An arginine projects from a helix on the target, a bacterial SnoaL-like domain-containing protein, offering a positive charge at the end of a long, greasy stem. Glutamates, threonines and alanines share the helix, and loops lie alongside it.

The target's sequence is: MTLMRVPAAALVTLTLLMTQPTGTAMAQPHSETETRNLATVHAGFESWRAGTGSPYDALADDATWEIVGNSAASRVYSGKEDFLTNVIRPFNARMSQRLIPQIRDIYADGDTVVVFFDAEGTARDGIPYRNTYAWFLTLNDGQIVKAAAFFDAVAFNDLWQRVPA

The starting design, a helical minibinder of 85 residues, is: DDEDDKDEVRRLLQELEERFEKAGDDEEELRKIMEEFLERMGRYPPFDDLVRWFRAALREARNARELRAILIAFVEVIDRALDRR

Folding the sequences together gives this model.
Amino acid sequence: MTLMRVPAAALVTLTLLMTQPTGTAMAQPHSETETRNLATVHAGFESWRAGTGSPYDALADDATWEIVGNSAASRVYSGKEDFLTNVIRPFNARMSQRLIPQIRDIYADGDTVVVFFDAEGTARDGIPYRNTYAWFLTLNDGQIVKAAAFFDAVAFNDLWQRVPA
Amino acid sequence: DDEDDKDEVRRLLQELEERFEKAGDDEEELRKIMEEFLERMGRYPPFDDLVRWFRAALREARNARELRAILIAFVEVIDRALDRR
Repeated sequence: MTLMRVPAAALVTLTLLMTQPTGTAMAQPHSETETRNLATVHAGFESWRAGTGSPYDALADDATWEIVGNSAASRVYSGKEDFLTNVIRPFNARMSQRLIPQIRDIYADGDTVVVFFDAEGTARDGIPYRNTYAWFLTLNDGQIVKAAAFFDAVAFNDLWQRVPA
Repeated sequence: DDEDDKDEVRRLLQELEERFEKAGDDEEELRKIMEEFLERMGRYPPFDDLVRWFRAALREARNARELRAILIAFVEVIDRALDRR
């Protein structure tokens, strides 16, 4: 399962640049901007998965991050530090084993990259945390300047409320 | 020791950018330059997974424009990784 999801998702995305099965319109090459943005986001996720980096390293200092929906953390965060301080660091403090992502699909369209992925970790109380995410990332000059994230608020709120920071 | 490795990687990135600019639109030369730098980058373990990913991207690139886009992303991702504390 893990080998099929991780290598297949990464390899399928790269292969889709050259071998998309649905014909010429689906095989249209990405623009230079889309290729750059796709590579940047893929590499950030690979660093996150491997434990050698953070997907948030590409955030511009004044980037906005919206957590969509009705989770306990749902709002617009203004700036990288607002988001890290109020969401990411408190989330990570709840974990005994960090989140590790697995990309299902990744798409580039203009300045936007969409990443559809699963992630799993272990909370401090030993209960697994599992979620599925869709991140809509707007990039400019290699930096993420705006993000909107969807995830399962039921799973997030369970972790957030059950395990103190 | 870690700072020596980071300094060496910074020097490699600068060398890459200079050679890439001189290569212009010569696709074969761009591929040679990138493969050489990916091989040298493989000597720095924190980058092994990234090197594998970028090498695969280079094999799927179809022209100089795509190679340049991959180069730009490669440099930026590595630069950010070098600055992480």

All structures and effects on binding described here are computed, not measured.

The first mutant, R68M/I70Q/E76Y, alters the binder's fourth helix, removing two charges and making one hydrophobic position polar. The starting design has no reliable placement on the target, so the old residues have no known partners. The mutant ranks worse. Its own placement is just as uncertain, leaving no contacts to explain why.

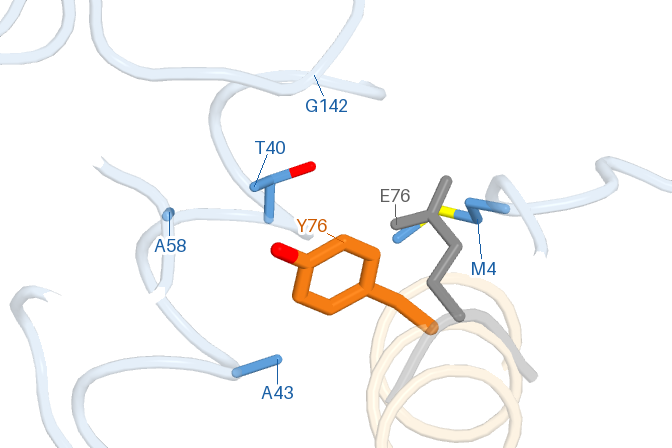
E76Y, with the old binder laid onto the new pose, near the target's Thr40, Ala43 and Gly142; in close-ups the old side chain is gray, the new one orange and the target's residues blue. Only one of the repeated predictions is pictured each time, with dashes for its possible hydrogen bonds; the text counts only contacts that most of the models share.

L50Y/R68I/E76I, again made from the start, puts an aromatic ring on the third helix and replaces the same two charges with isoleucines. The calculation disfavors it. The added hydrophobic surface brings no settled binding mode.

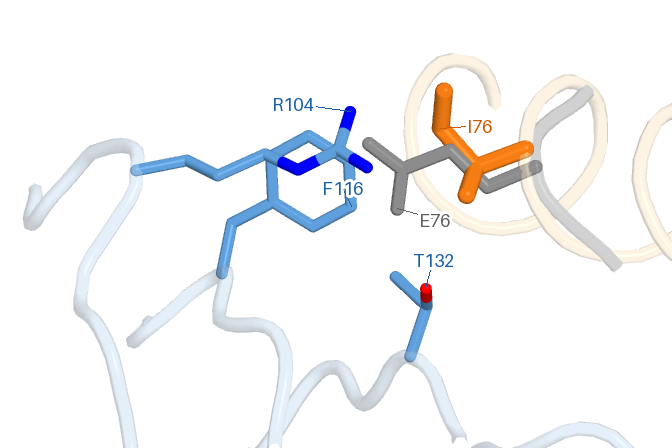
E76I, with the old binder laid onto the new pose, near the target's Arg104, Phe116 and Thr132.

I72M exchanges a stiff, branched side chain on the fourth helix for a flexible one. On its own, this swap underperforms in silico, and the binder's position remains unresolved.

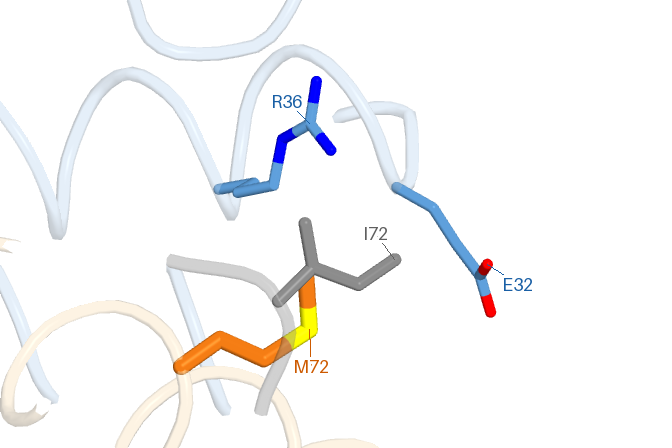
I72M beside the target's Glu32 and Arg36.

D4E/W53F/A73G lengthens an acid on the first helix, shrinks an aromatic ring on the third and removes a methyl group from the fourth. It is predicted to bind worse than the start. Glycine can loosen a helix, but with no dependable pose the loss cannot be traced to any one swap.

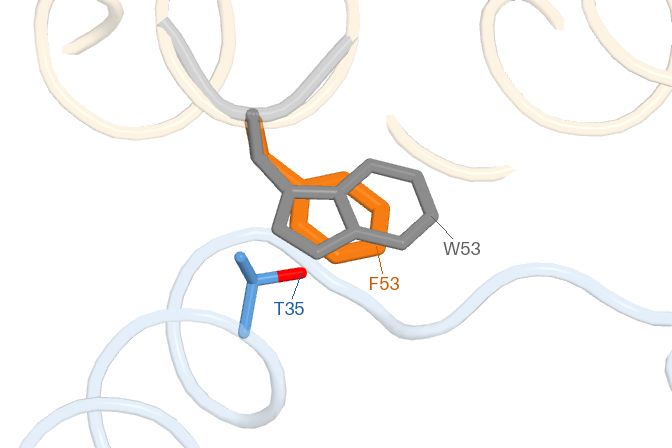
W53F, with the old binder laid onto the new pose, near the target's Thr35.

W53H gives the same third-helix position a smaller, more polar ring. This mutant also ranks below the start, without a credible pose to show the cause.

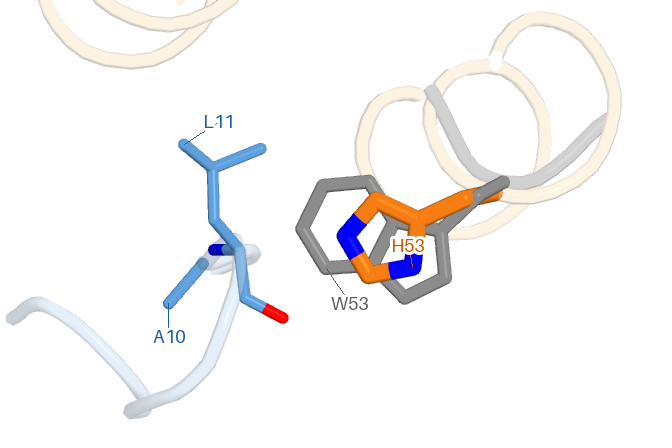
W53H, with the old binder laid onto the new pose, near the target's Ala10 and Leu11.

E60K/R68Q/I72V reverses a charge on the third helix, while neutralizing an arginine and trimming an isoleucine on the fourth. The calculation disfavors the combination and again finds no definite way to dock it. The starting design remains the best design so far.

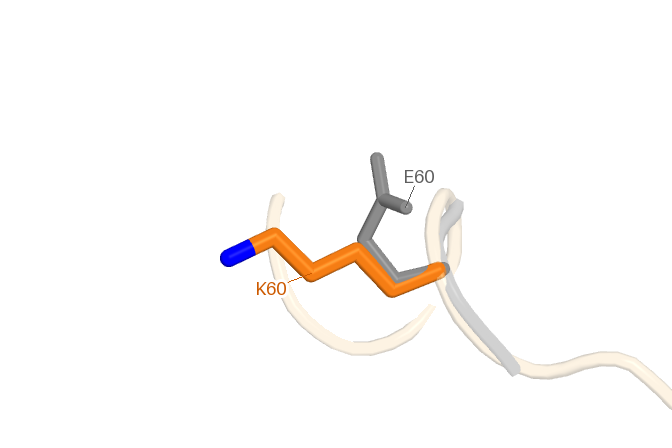
E60K, with the old binder laid onto the new pose and no target residue close enough to be drawn.

E17K/I72M/E76D reverses a charge on the first helix, revisits methionine at position 72 and shortens the acid at 76 by one carbon. None of the old residues has an established contact. The modelled interface improves greatly, and this becomes the best design so far. The binder now has a defined pose. Its Asp76 forms a salt bridge with the target's Arg36, hydrogen-bonds to Thr40 and rests against Gly142. The binder's Met72 also lies against that arginine, while Lys17 has no persistent partner. Plausibly, the short acid holds the arginine's charged tip while methionine covers its stem. Methionine alone did not help, however, and neither of the other swaps is tested singly, so the gain belongs to the set.

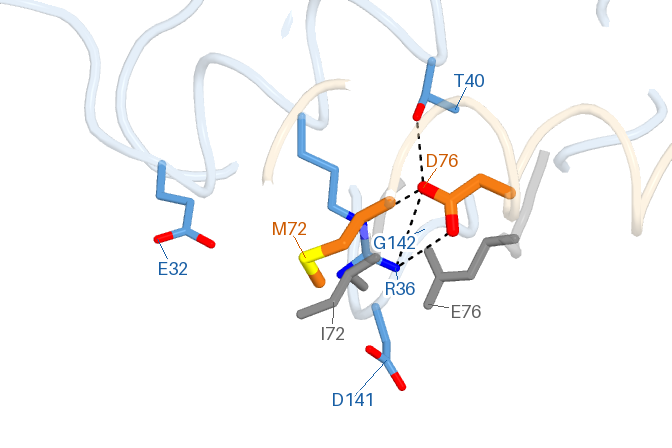
E76D and I72M with the target's Glu32, Arg36, Thr40, Asp141 and Gly142.

D49N removes a charge from the third helix of this new design. The binder's Asp49 touches the target's Ala50 and hydrogen-bonds to Thr52, but sits close to the like charge of Glu46. The modelled interface deteriorates, and the aspartate stays. Asn49 lies against the target's Glu46 and Ala50 and bonds to the Glu46 backbone, giving up Thr52. Elsewhere, the binder's Arg80 gains a hydrogen bond to the backbone of the target's Gly142, while Asp76 loses contact with that glycine. These mixed changes offer no clear explanation, but relieving an apparent repulsion is evidently no guarantee of a gain.

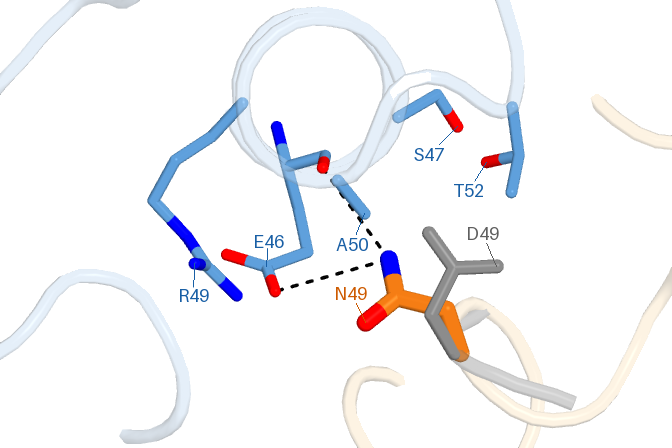
D49N among the target's Glu46, Ser47, Arg49, Ala50 and Thr52.

A57V/E60Q/V77I enlarges two hydrophobic side chains and neutralizes an acid. The binder's Ala57 and Glu60 only graze the target's Leu11, with Glu60 also brushing Thr15, whereas Val77 sits against the target's Thr40 and Ala43. The mutant is predicted to bind far worse, and it loses the defined pose. Isoleucine may be too bulky where the helices meet, although the other two swaps could share the blame.

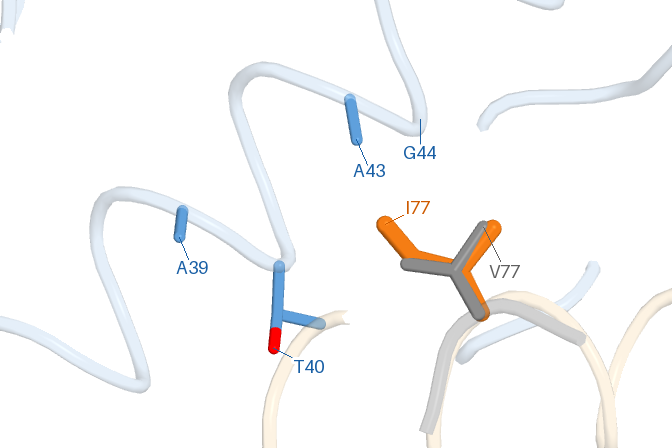
V77I, laid onto the earlier design's pose, with the target's Ala39, Thr40, Ala43 and Gly44.

D76L replaces the binder's aspartate, which engages the target's Arg36, Thr40 and Gly142, with a nonpolar side chain of similar branching. It ranks far worse and no longer docks reliably. Because this is a single swap, it ties the loss to position 76. Leucine can form neither the salt bridge nor the side-chain hydrogen bond, which suggests that these polar contacts anchor the binder.

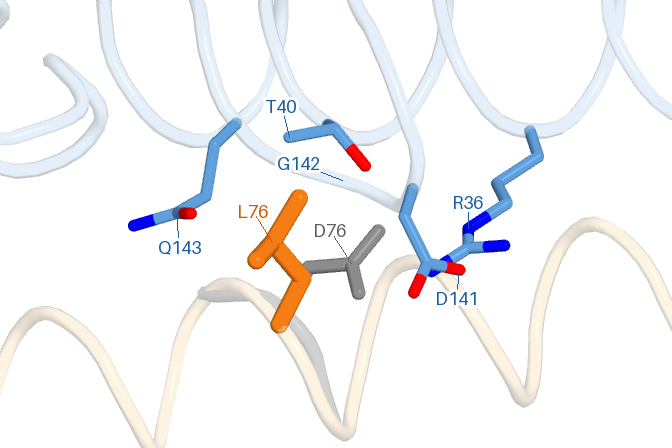
D76L, laid onto the earlier design's pose, with the target's Arg36, Thr40, Asp141, Gly142 and Gln143.

R80N acts one helical turn beyond that aspartate, where the binder's long arginine leans on the target's Asp57 and Ala58 without forming a salt bridge. The calculation strongly favors it, making it the best design so far. Asn80 keeps both contacts and adds a hydrogen bond to the backbone of the target's Gly142. Arginine made such a bond in the D49N mutant, so the bond alone may not be the whole story. A short amide can probably reach the loop while giving up less freedom of movement.

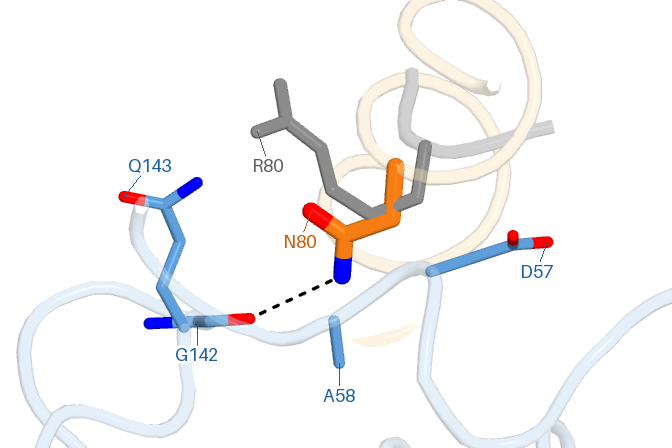
R80N with the target's Asp57, Ala58, Gly142 and Gln143.

A56I/D76E/N80M enlarges three binder residues. Ala56 scarcely reaches the target's Thr13, Asp76 bonds to Arg36 and Thr40, and Asn80 bonds to the Gly142 backbone. The mutant underperforms badly in silico, with no trustworthy pose. Glutamate keeps the charge but may overshoot its partners, and methionine cannot replace the amide's hydrogen bond. The starting design also carries Glu76 and lacks a pose, which fits a need for the shorter acid without proving it.

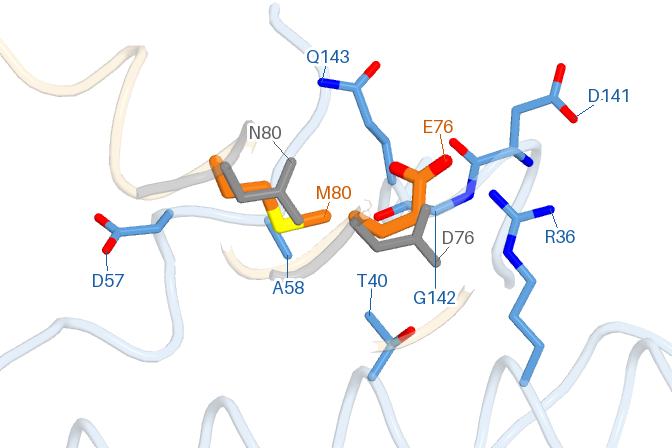
D76E and N80M, laid onto the earlier design's pose, with the target's Arg36, Thr40, Asp57 and Gly142.

D49T returns to the binder's Asp49, which in the best design so far hydrogen-bonds to the target's Ser47 and Thr52. The mutant ranks about the same and is not adopted. Thr49 drops both bonds and settles against the target's Glu46 and Ala50. Those bonds therefore seem dispensable, though the contacts do not show why threonine is tolerated when asparagine, in an earlier background, was not.

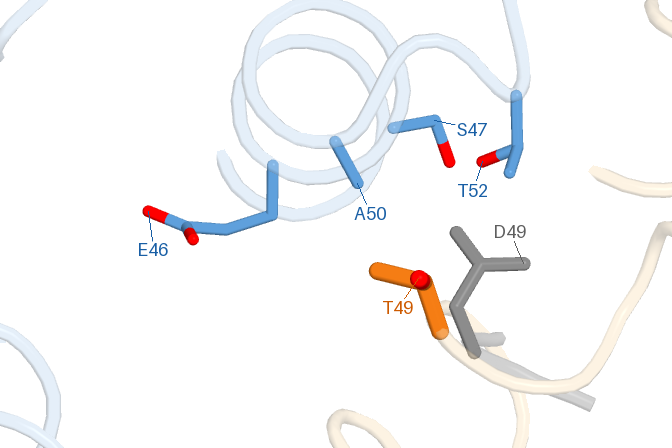
D49T with the target's Glu46, Ser47, Ala50 and Thr52.

R65K/R68N/N80D changes both ends of the binder's fourth helix. Arg65 hydrogen-bonds to the backbone of the target's His30 and touches Glu32, Arg68 forms a salt bridge with that glutamate, and Asn80 meets Gly142. The modelled interface deteriorates sharply, and the pose becomes uncertain. Asn68 cannot form a salt bridge, lysine offers fewer hydrogen-bond donors than arginine, and Asp80 would bring negative charge near the target's Asp57. Any of these could contribute.

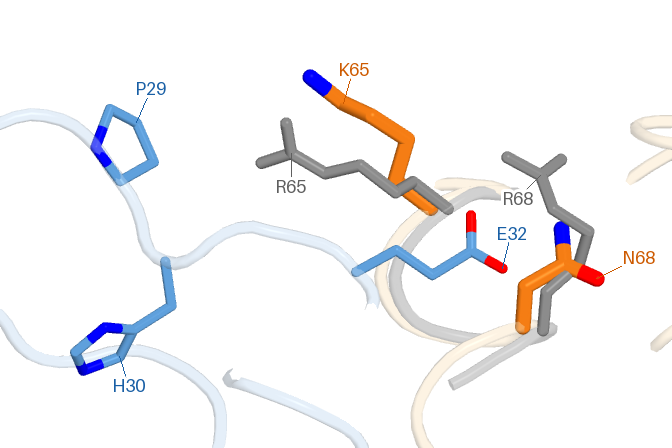
R65K and R68N, laid onto the earlier design's pose, with the target's Pro29, His30 and Glu32.

A56E/R59A/M72L combines two peripheral swaps with a central one. The binder's Ala56 grazes the target's Thr13, Arg59 has no lasting contact, and Met72 rests on the target's Arg36. Predicted binding is essentially unchanged, and the swaps are not kept. Leu72 covers the arginine as methionine does, while Glu56 and Ala59 find no regular partner. Position 72 appears to accept more than one hydrophobic side chain.

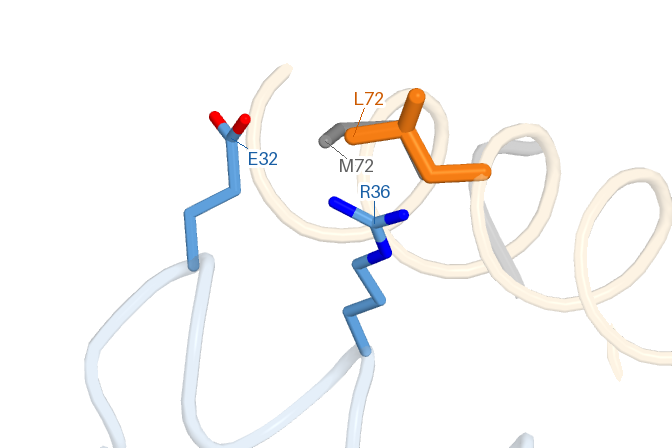
M72L beside the target's Glu32 and Arg36.

D49A/W53F/V77S shrinks three side chains facing the target's helix. The binder's Asp49 bonds to the target's Ser47 and Thr52, and Val77 touches Thr40. Trp53 spreads over the target's Leu16, Ala39, His42, Ala43 and Glu46. The mutant outperforms the best design so far in silico and takes its place. Phe53 retains the contacts with the target's Ala39, His42 and Ala43, while Ala49 and Ser77 only skim the surface. Less bulk may let the helices settle together, and alanine removes an acid near the target's Glu46, but no single swap can be credited. W53F also appeared in a disfavored mutant of the undocked start, a reminder to judge swaps in context.

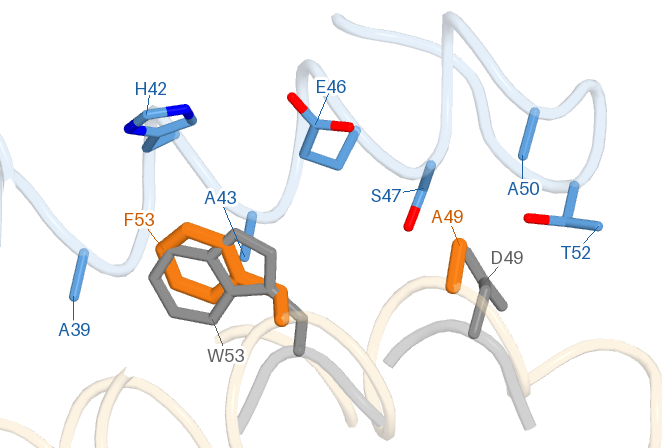
W53F and D49A with the target's Ala39, His42, Ala43, Glu46, Ser47, Ala50 and Thr52.

This mutant is the best overall. It carries E17K/D49A/W53F/I72M/E76D/V77S/R80N, ranks far above the start and has a confidently predicted interface.

Its sequence is: DDEDDKDEVRRLLQELKERFEKAGDDEEELRKIMEEFLERMGRYPPFDALVRFFRAALREARNARELRAILMAFVDSIDNALDRR

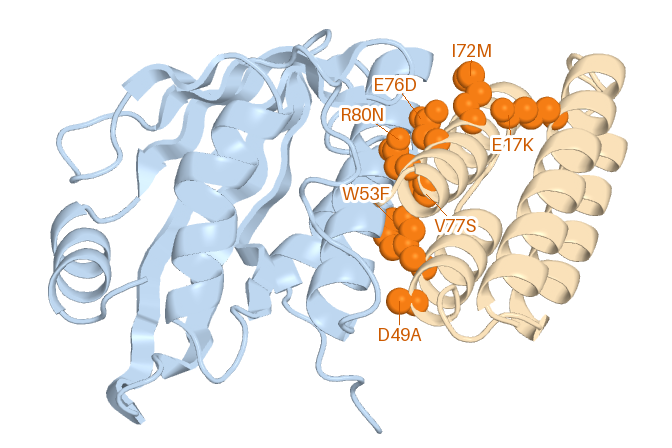
The final complex, with the target pale blue, the binder pale orange and the side chains that differ from the start as orange spheres.

For this target, the predictions favor a binder helix with short polar side chains at two points: an aspartate at 76 for the target's Arg36 and Thr40, and an asparagine at 80 for the Gly142 backbone. These positions have the clearest support from single swaps. Methionine or leucine at 72 covers the target's arginine. At the edges of the final model, the binder's Arg65 and Arg68 meet the target's Glu32, and Arg84 pairs with the target's Asp57 and bonds to the Thr52 backbone.

Between these polar contacts, the favored fit is compact and largely nonpolar. The binder's Ala69 and Ala73 lie close against the target's helix, Leu50, Phe53 and Phe54 gather around the target's Ala43, and positions 49 and 77 are small. The calculations argue against leucine at 76, arginine at 80 and asparagine at 49. Less certainly, because the swaps come in groups, they also discourage glutamate at 76, methionine or aspartate at 80, extra bulk at 77 and giving up the arginines that face the target's Glu32.